Engineer: The target is a DUF5625 family protein: MKRRTLPIYIVLLGALACANAPTNAAEFDSKEVPFQAGIKSSQAEFILDVWNKARHSFYINLYFNAGSRDDPDRNKDRDRVRKIAGHGGYNIITKRRIDNGLTIPVRLTIVRLNGKDDELILDKVYDDPIGDGFTERYYAKLIVRYSLEPGIYKARIEALKDLPSLQTVPVQFDVHVAYDRS

The starting nanobody, numbered sequentially along its chain, is: QVQLQESGGGLVQAGDSLRLSCAASGRGFYIDGMGWFRQAPGKEREFVAASYYENEYADSVKGRFTISRNNAKNTVYLQMNSLKPEDTAVYYCVAVAYPLGGRYTPETAILYWGQGTQVTVSS

Structure prediction before any mutation:
Amino acid sequence: MKRRTLPIYIVLLGALACANAPTNAAEFDSKEVPFQAGIKSSQAEFILDVWNKARHSFYINLYFNAGSRDDPDRNKDRDRVRKIAGHGGYNIITKRRIDNGLTIPVRLTIVRLNGKDDELILDKVYDDPIGDGFTERYYAKLIVRYSLEPGIYKARIEALKDLPSLQTVPVQFDVHVAYDRS
Amino acid sequence: QVQLQESGGGLVQAGDSLRLSCAASGRGFYIDGMGWFRQAPGKEREFVAASYYENEYADSVKGRFTISRNNAKNTVYLQMNSLKPEDTAVYYCVAVAYPLGGRYTPETAILYWGQGTQVTVSS
Repeated sequence: MKRRTLPIYIVLLGALACANAPTNAAEFDSKEVPFQAGIKSSQAEFILDVWNKARHSFYINLYFNAGSRDDPDRNKDRDRVRKIAGHGGYNIITKRRIDNGLTIPVRLTIVRLNGKDDELILDKVYDDPIGDGFTERYYAKLIVRYSLEPGIYKARIEALKDLPSLQTVPVQFDVHVAYDRS
Repeated sequence: QVQLQESGGGLVQAGDSLRLSCAASGRGFYIDGMGWFRQAPGKEREFVAASYYENEYADSVKGRFTISRNNAKNTVYLQMNSLKPEDTAVYYCVAVAYPLGGRYTPETAILYWGQGTQVTVSS
């Protein structure tokens, strides 16, 4: 018996463990593609090759100037982008709620590829992705964490709103996967 | 391991100013936020000021204290003006640190504390 509309959710409730390798250092699959997040109707996509059932975290990554740490122009740009990205949690020093920054609505579509008949897995609007983490190069907003069964997928993102302040920020559409070992 | 070194404490009179400094050192860490707490004898440690996502202050010090940072040197400063006897305390530096590499989130943050510097304000 096959369900075409929401089969992944039903299967996942009865489903596969995502642990398979014996190392404590999680293997990370990461894909990034440029994405004009502040230009309405702009799209970006990538292909995912899922080896084992795993939780995939989908992000938009907001990049700032890559100059040296003591460059005032880098620090100014970093502070600007940090404020745009915001955070969905609490300041660990003050315990106060952090502002979530700019609302960046996106549509995320995930399709399982099988050669002839693609299966729609997810098609959803995310009105307000939540600031969630950073690196030395970017601040991230989390769109969703979603578990995928083994297979080949196409993930596509679409910008839903013109956002002038974001149009000057380099953005990547990203997925981050940790394959745990047990 | 991050180490914090405070300086600038001392004995002053009410109305005077002091400037505290705290430098963070250590390899393999990224320092994201820094701040100050204080503890008077017989009292619980209380928040004073932080420079993290934005500059934030305890109500008792707003308008008198100013926090600033030099991010290139991982150093935070606390300019304390119009000091009162109630400001007498040991002042502790705090830093939010992340092990280098990967992704930095609040769940991976580590709080490091300095040894403290005494500030005494006489009337």

Analyst: The structures are computed, so every effect on binding is a prediction rather than a measurement.

Engineer: Is binding up, down or flat after the binder swaps A50R/Y52A?

Analyst: Down, by prediction. In CDR2, A50 rests against target I93, while Y52 touches target N91 and hydrogen-bonds through its backbone to target R82. The variant has no reliable pose; crowding by arginine or loss of the ring could be responsible.

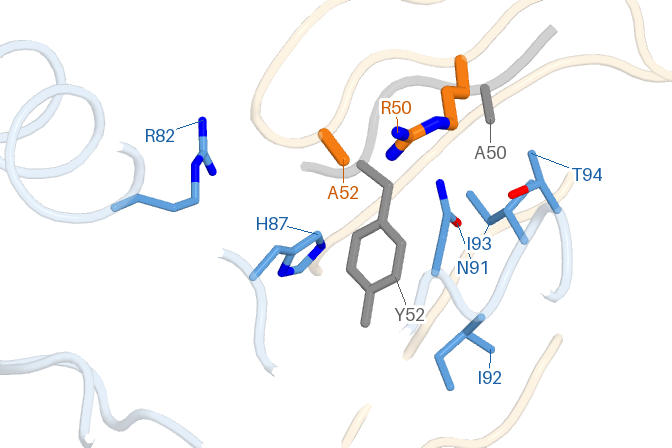
A50R/Y52A near target R82, N91 and I93, with old side chains gray, new ones orange and target residues blue. The close-ups each come from a single predicted structure, whose polar contacts are dashed; the discussion ignores those that don't recur across predictions.

Engineer: Does L100W/R103F weaken or strengthen binding?

Analyst: Neither; predicted binding is steady. In CDR3, W100 meets target E136. F103 gains target contacts including F134, A140 and H176 but loses arginine's hydrogen bond to the target D132 backbone, perhaps an even trade.

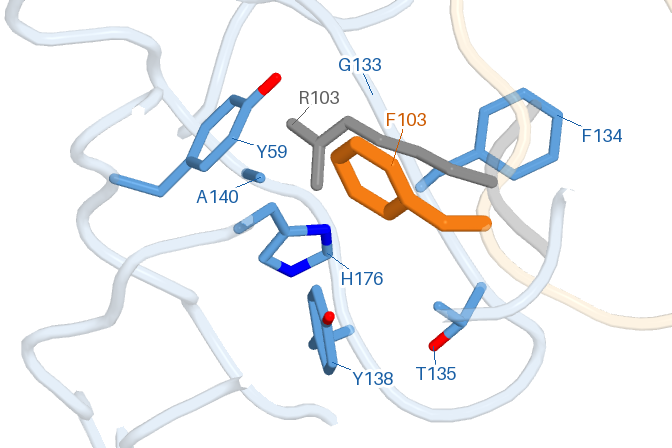
R103F near target Y59, F134 and H176.

Engineer: What happens when the binder carries Y98W/A109R?

Analyst: Binding is expected to deteriorate. Y98 lies against target F134, and A109 only grazes target I92. The variant cannot be placed confidently, leaving the cause unclear.

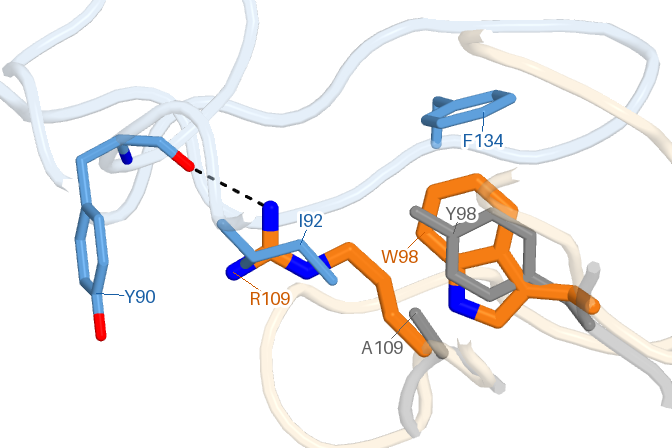
Y98W/A109R near target Y90, I92 and F134.

Engineer: True or false: D32K/Y98A would favor binding.

Analyst: False; predicted binding is far worse, with no dependable pose. Both original residues touch target F134, and D32 in CDR1 forms a salt bridge with target R82, which lysine would presumably repel.

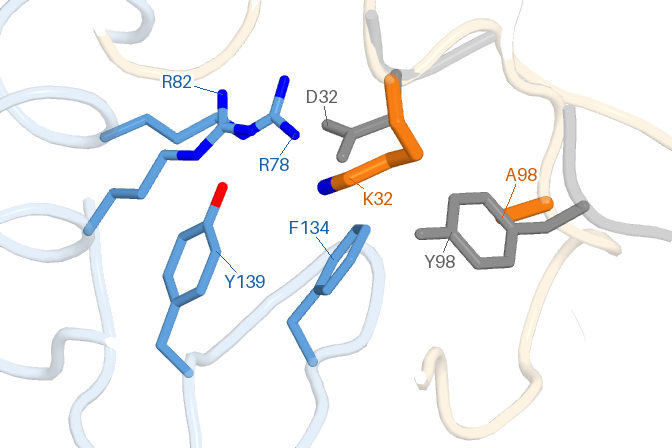
D32K/Y98A laid onto the earlier pose, near target R78, R82 and F134.

Engineer: Is Y53L/L100S a downgrade?

Analyst: No, essentially a lateral move in the predictions. Position 53 keeps target R82 and exchanges target H87 and I98 for D79 and K83. Position 100 hardly engages either way.

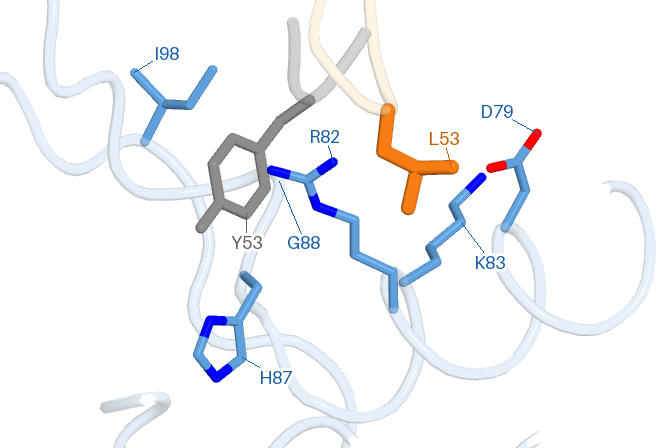
Y53L near target D79, R82, K83 and H87.

Engineer: Up, down or flat after Y52N?

Analyst: Flat, as modeled. Asparagine gives up the packing against target N91 but hydrogen-bonds to target R82, suggesting this ring is dispensable.

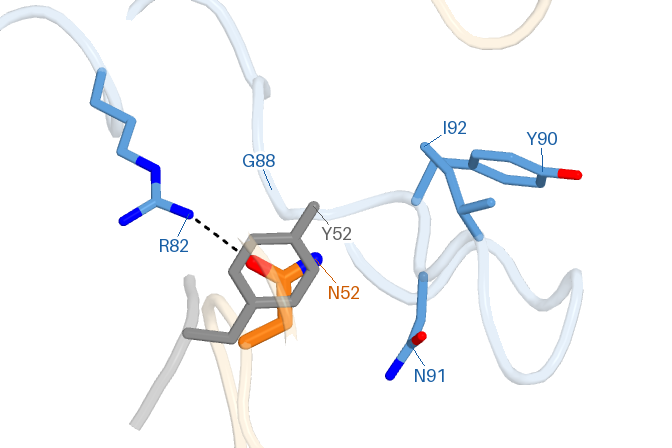
Y52N near target R82 and N91.

Engineer: Does G102A/L111R weaken or strengthen binding?

Analyst: It weakens predicted binding. Position 102 stays marginal. L111 sits against target I92, whereas R111 lands near target K95, plausibly trading hydrophobic contact for repulsion.

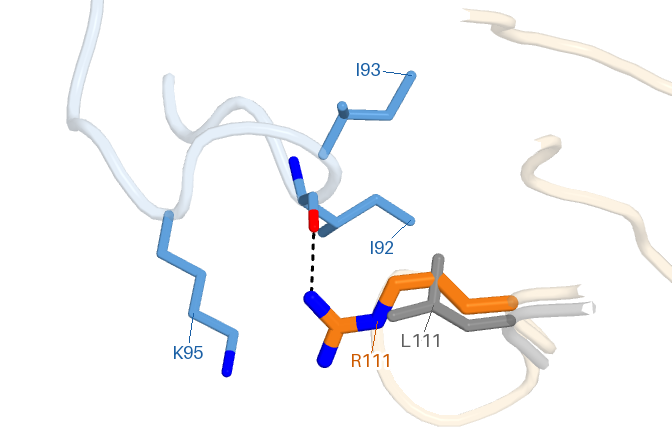
L111R near target I92, I93 and K95.

Engineer: What happens with Y98G alone?

Analyst: Modeled binding deteriorates, and no reliable pose emerges. Glycine removes the ring that lies against target F134 and may also loosen CDR3.

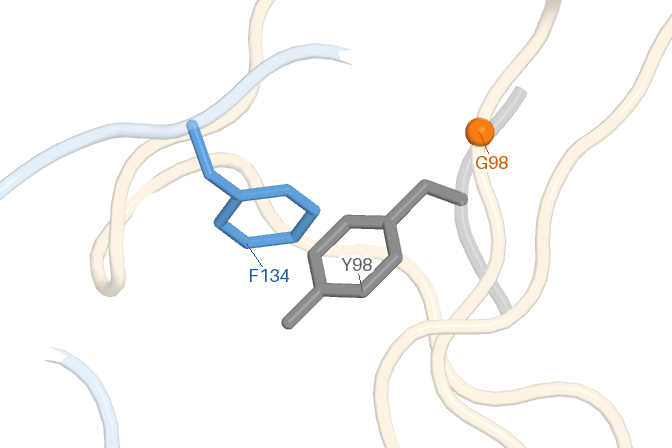
Y98G beside target F134.

Engineer: True or false: E54D/R103Y would favor binding over the starting design.

Analyst: True, by a large predicted margin, and this becomes the template. Y103 packs against target Y59, G133, F134, A140 and H176, hydrogen-bonding to D132 and the G133 backbone. Binder D54 merely brushes target K83. A ring that also makes hydrogen bonds may explain the gain, though neither swap is isolated.

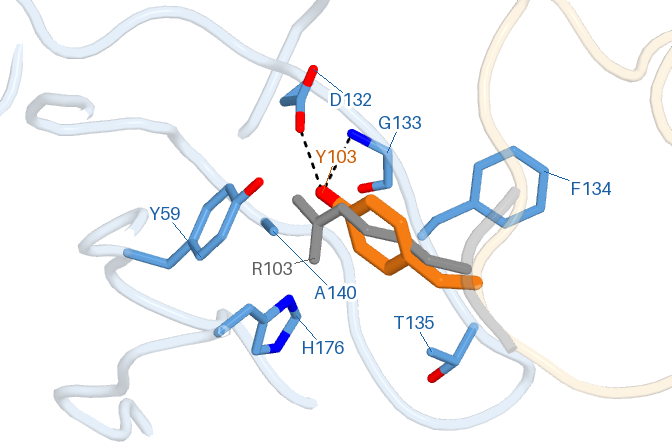
R103Y near target Y59, D132, G133 and H176.

Engineer: Is L100R a downgrade from that template?

Analyst: No, predicted binding is about the same. Leucine has no steady contact here, while arginine forms a salt bridge with target E136, perhaps offset by the cost of shedding water.

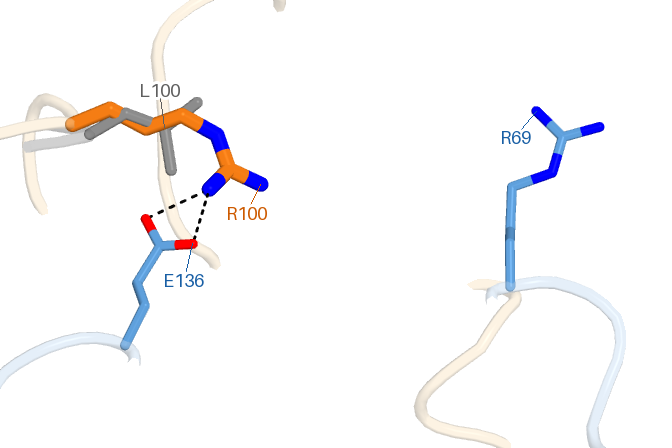
L100R near target R69 and E136.

Engineer: Up, down or flat after Y103F/Y104R?

Analyst: Down, the predictions say. F103 still packs widely but loses the hydrogen bonds to target D132 and G133. R104 retains the backbone bond to target F134 and adds a salt bridge with target E136. The missing hydroxyl at 103 is a plausible cause, but either swap could contribute.

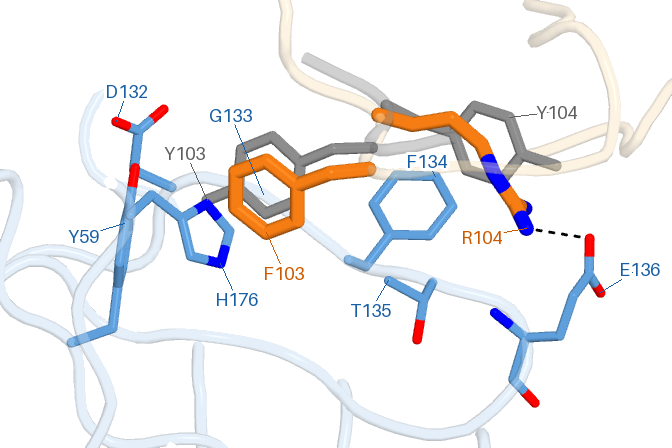
Y103F/Y104R near target D132, F134 and E136.

Engineer: Does P106Y weaken or strengthen binding?

Analyst: It strengthens predicted binding and joins the template. Proline touches target H87; tyrosine keeps that contact, reaches target G131 through F134, and pairs backbone to backbone with target D132. The larger side chain probably helps, as may the backbone NH that proline lacks.

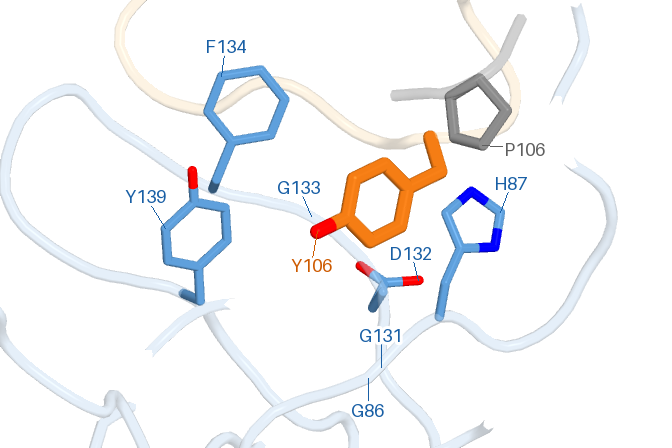
P106Y near target H87, D132 and F134.

Engineer: What happens when the binder carries Y52E/L100R?

Analyst: Binding is expected to deteriorate sharply, and the pose shifts. E52 loses tyrosine's contact with target I93, though it hydrogen-bonds to the target I92 backbone. R100 now presses against the like-charged target R69, so its earlier tolerance may not carry over.

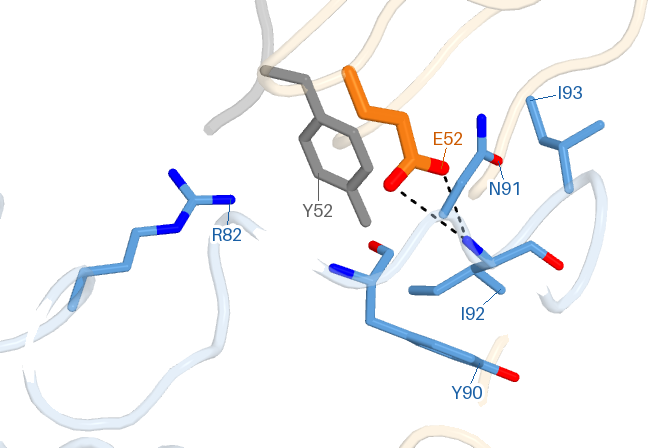
Y52E near target N91, I92 and I93.

Engineer: True or false: relative to the template, Y103K/Y106N would favor binding.

Analyst: False; it strongly disfavors modeled binding. K103 retains only target G133 and F134. N106 bonds to the target Y90 backbone but loses tyrosine's packing. Both positions lose their hydrogen bonds to target D132, probably compounding the loss of the rings.

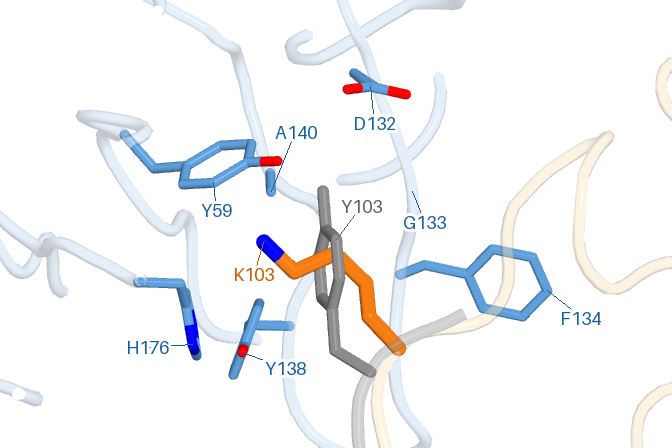
Y103K near target D132, G133 and F134.

Engineer: Should Y30R/L111Y be considered a downgrade?

Analyst: Yes, a predicted downgrade. R30 trades packing against target F134 and E136 for a salt bridge with the latter. Y111 replaces packing against target I92 with a bond to its backbone and touches target K95. The pose shifts and binder F47 leaves target I93, so the polar gains may not repay the lost packing.

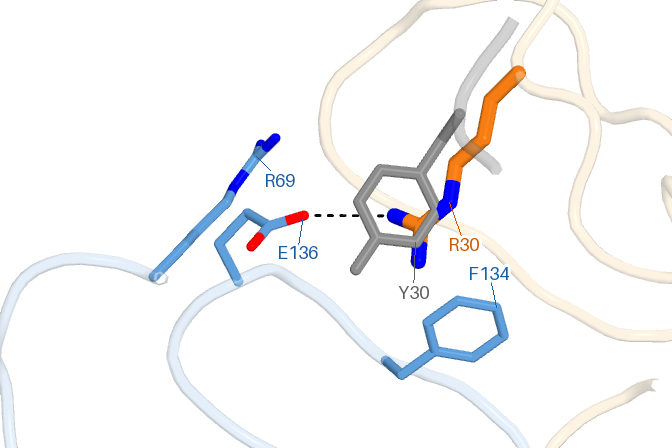
Y30R near target R69, F134 and E136.

Engineer: Up, down or flat after Y53F/D54E?

Analyst: Up, by prediction, and both swaps enter the template. F53 touches target R82, H87 and I98 just as tyrosine does, while restoring E54 removes a salt bridge that D54 makes with target K83 in the preceding template. These contacts don't explain the gain.

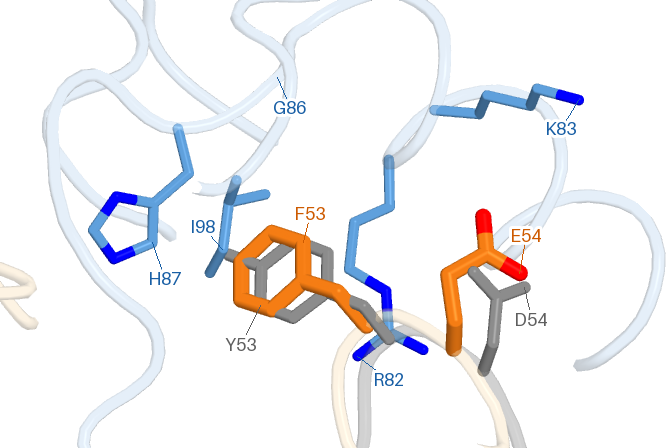
Y53F/D54E near target R82, K83, H87 and I98.

Engineer: Does Y104E/Y106P weaken or strengthen binding?

Analyst: It greatly weakens predicted binding, and the pose moves. E104 keeps its packing and backbone bond with target F134, but P106 retains only target H87. Undoing the favorable swap at 106 probably contributes, and glutamate may add a cost.

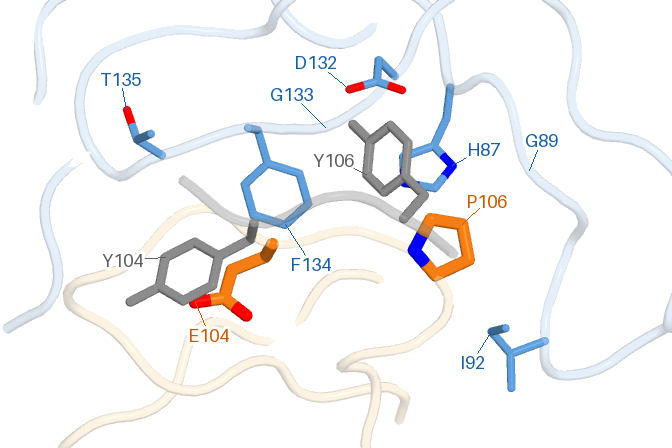
Y104E/Y106P near target H87, D132 and F134.

Engineer: Which design is best overall?

Analyst: The one carrying Y53F/R103Y/P106Y, predicted to bind far better than the start: QVQLQESGGGLVQAGDSLRLSCAASGRGFYIDGMGWFRQAPGKEREFVAASYFENEYADSVKGRFTISRNNAKNTVYLQMNSLKPEDTAVYYCVAVAYPLGGYYTYETAILYWGQGTQVTVSS

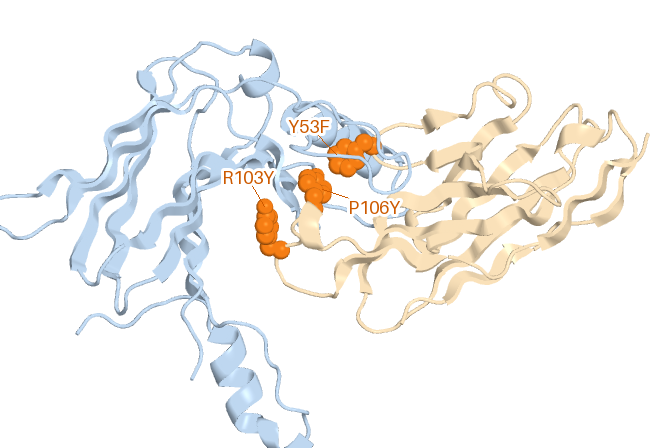
The final complex, target pale blue and binder pale orange, with Y53F/R103Y/P106Y as orange spheres.

Engineer: What does this target want from a binder?

Analyst: The predictions favor CDR3 tyrosines along the target strand from G131 to F134. Binder Y103 combines broad packing with hydrogen bonds, Y104 and Y106 pair with the strand's backbone, and Y98 rests against target F134.

Target I92 and I93 meet a hydrophobic surface made of binder F37, F47, A50, V94, V96 and L111. Acidic binder residues D32 and E56 pair with target R82 and R96, respectively, and binder F53 packs beside that R82. Binder position 52 accepts tyrosine or asparagine, while 100 appears fairly permissive.

The predictions disfavor stripping the ring from 98 or returning proline to 106. Designs that put new charges at packing positions such as 30, 50, 52, 104 and 111, or reverse the charge at 32, also fare worse, although those swaps all come paired with others. An added salt bridge to target E136 brings no predicted gain in these designs.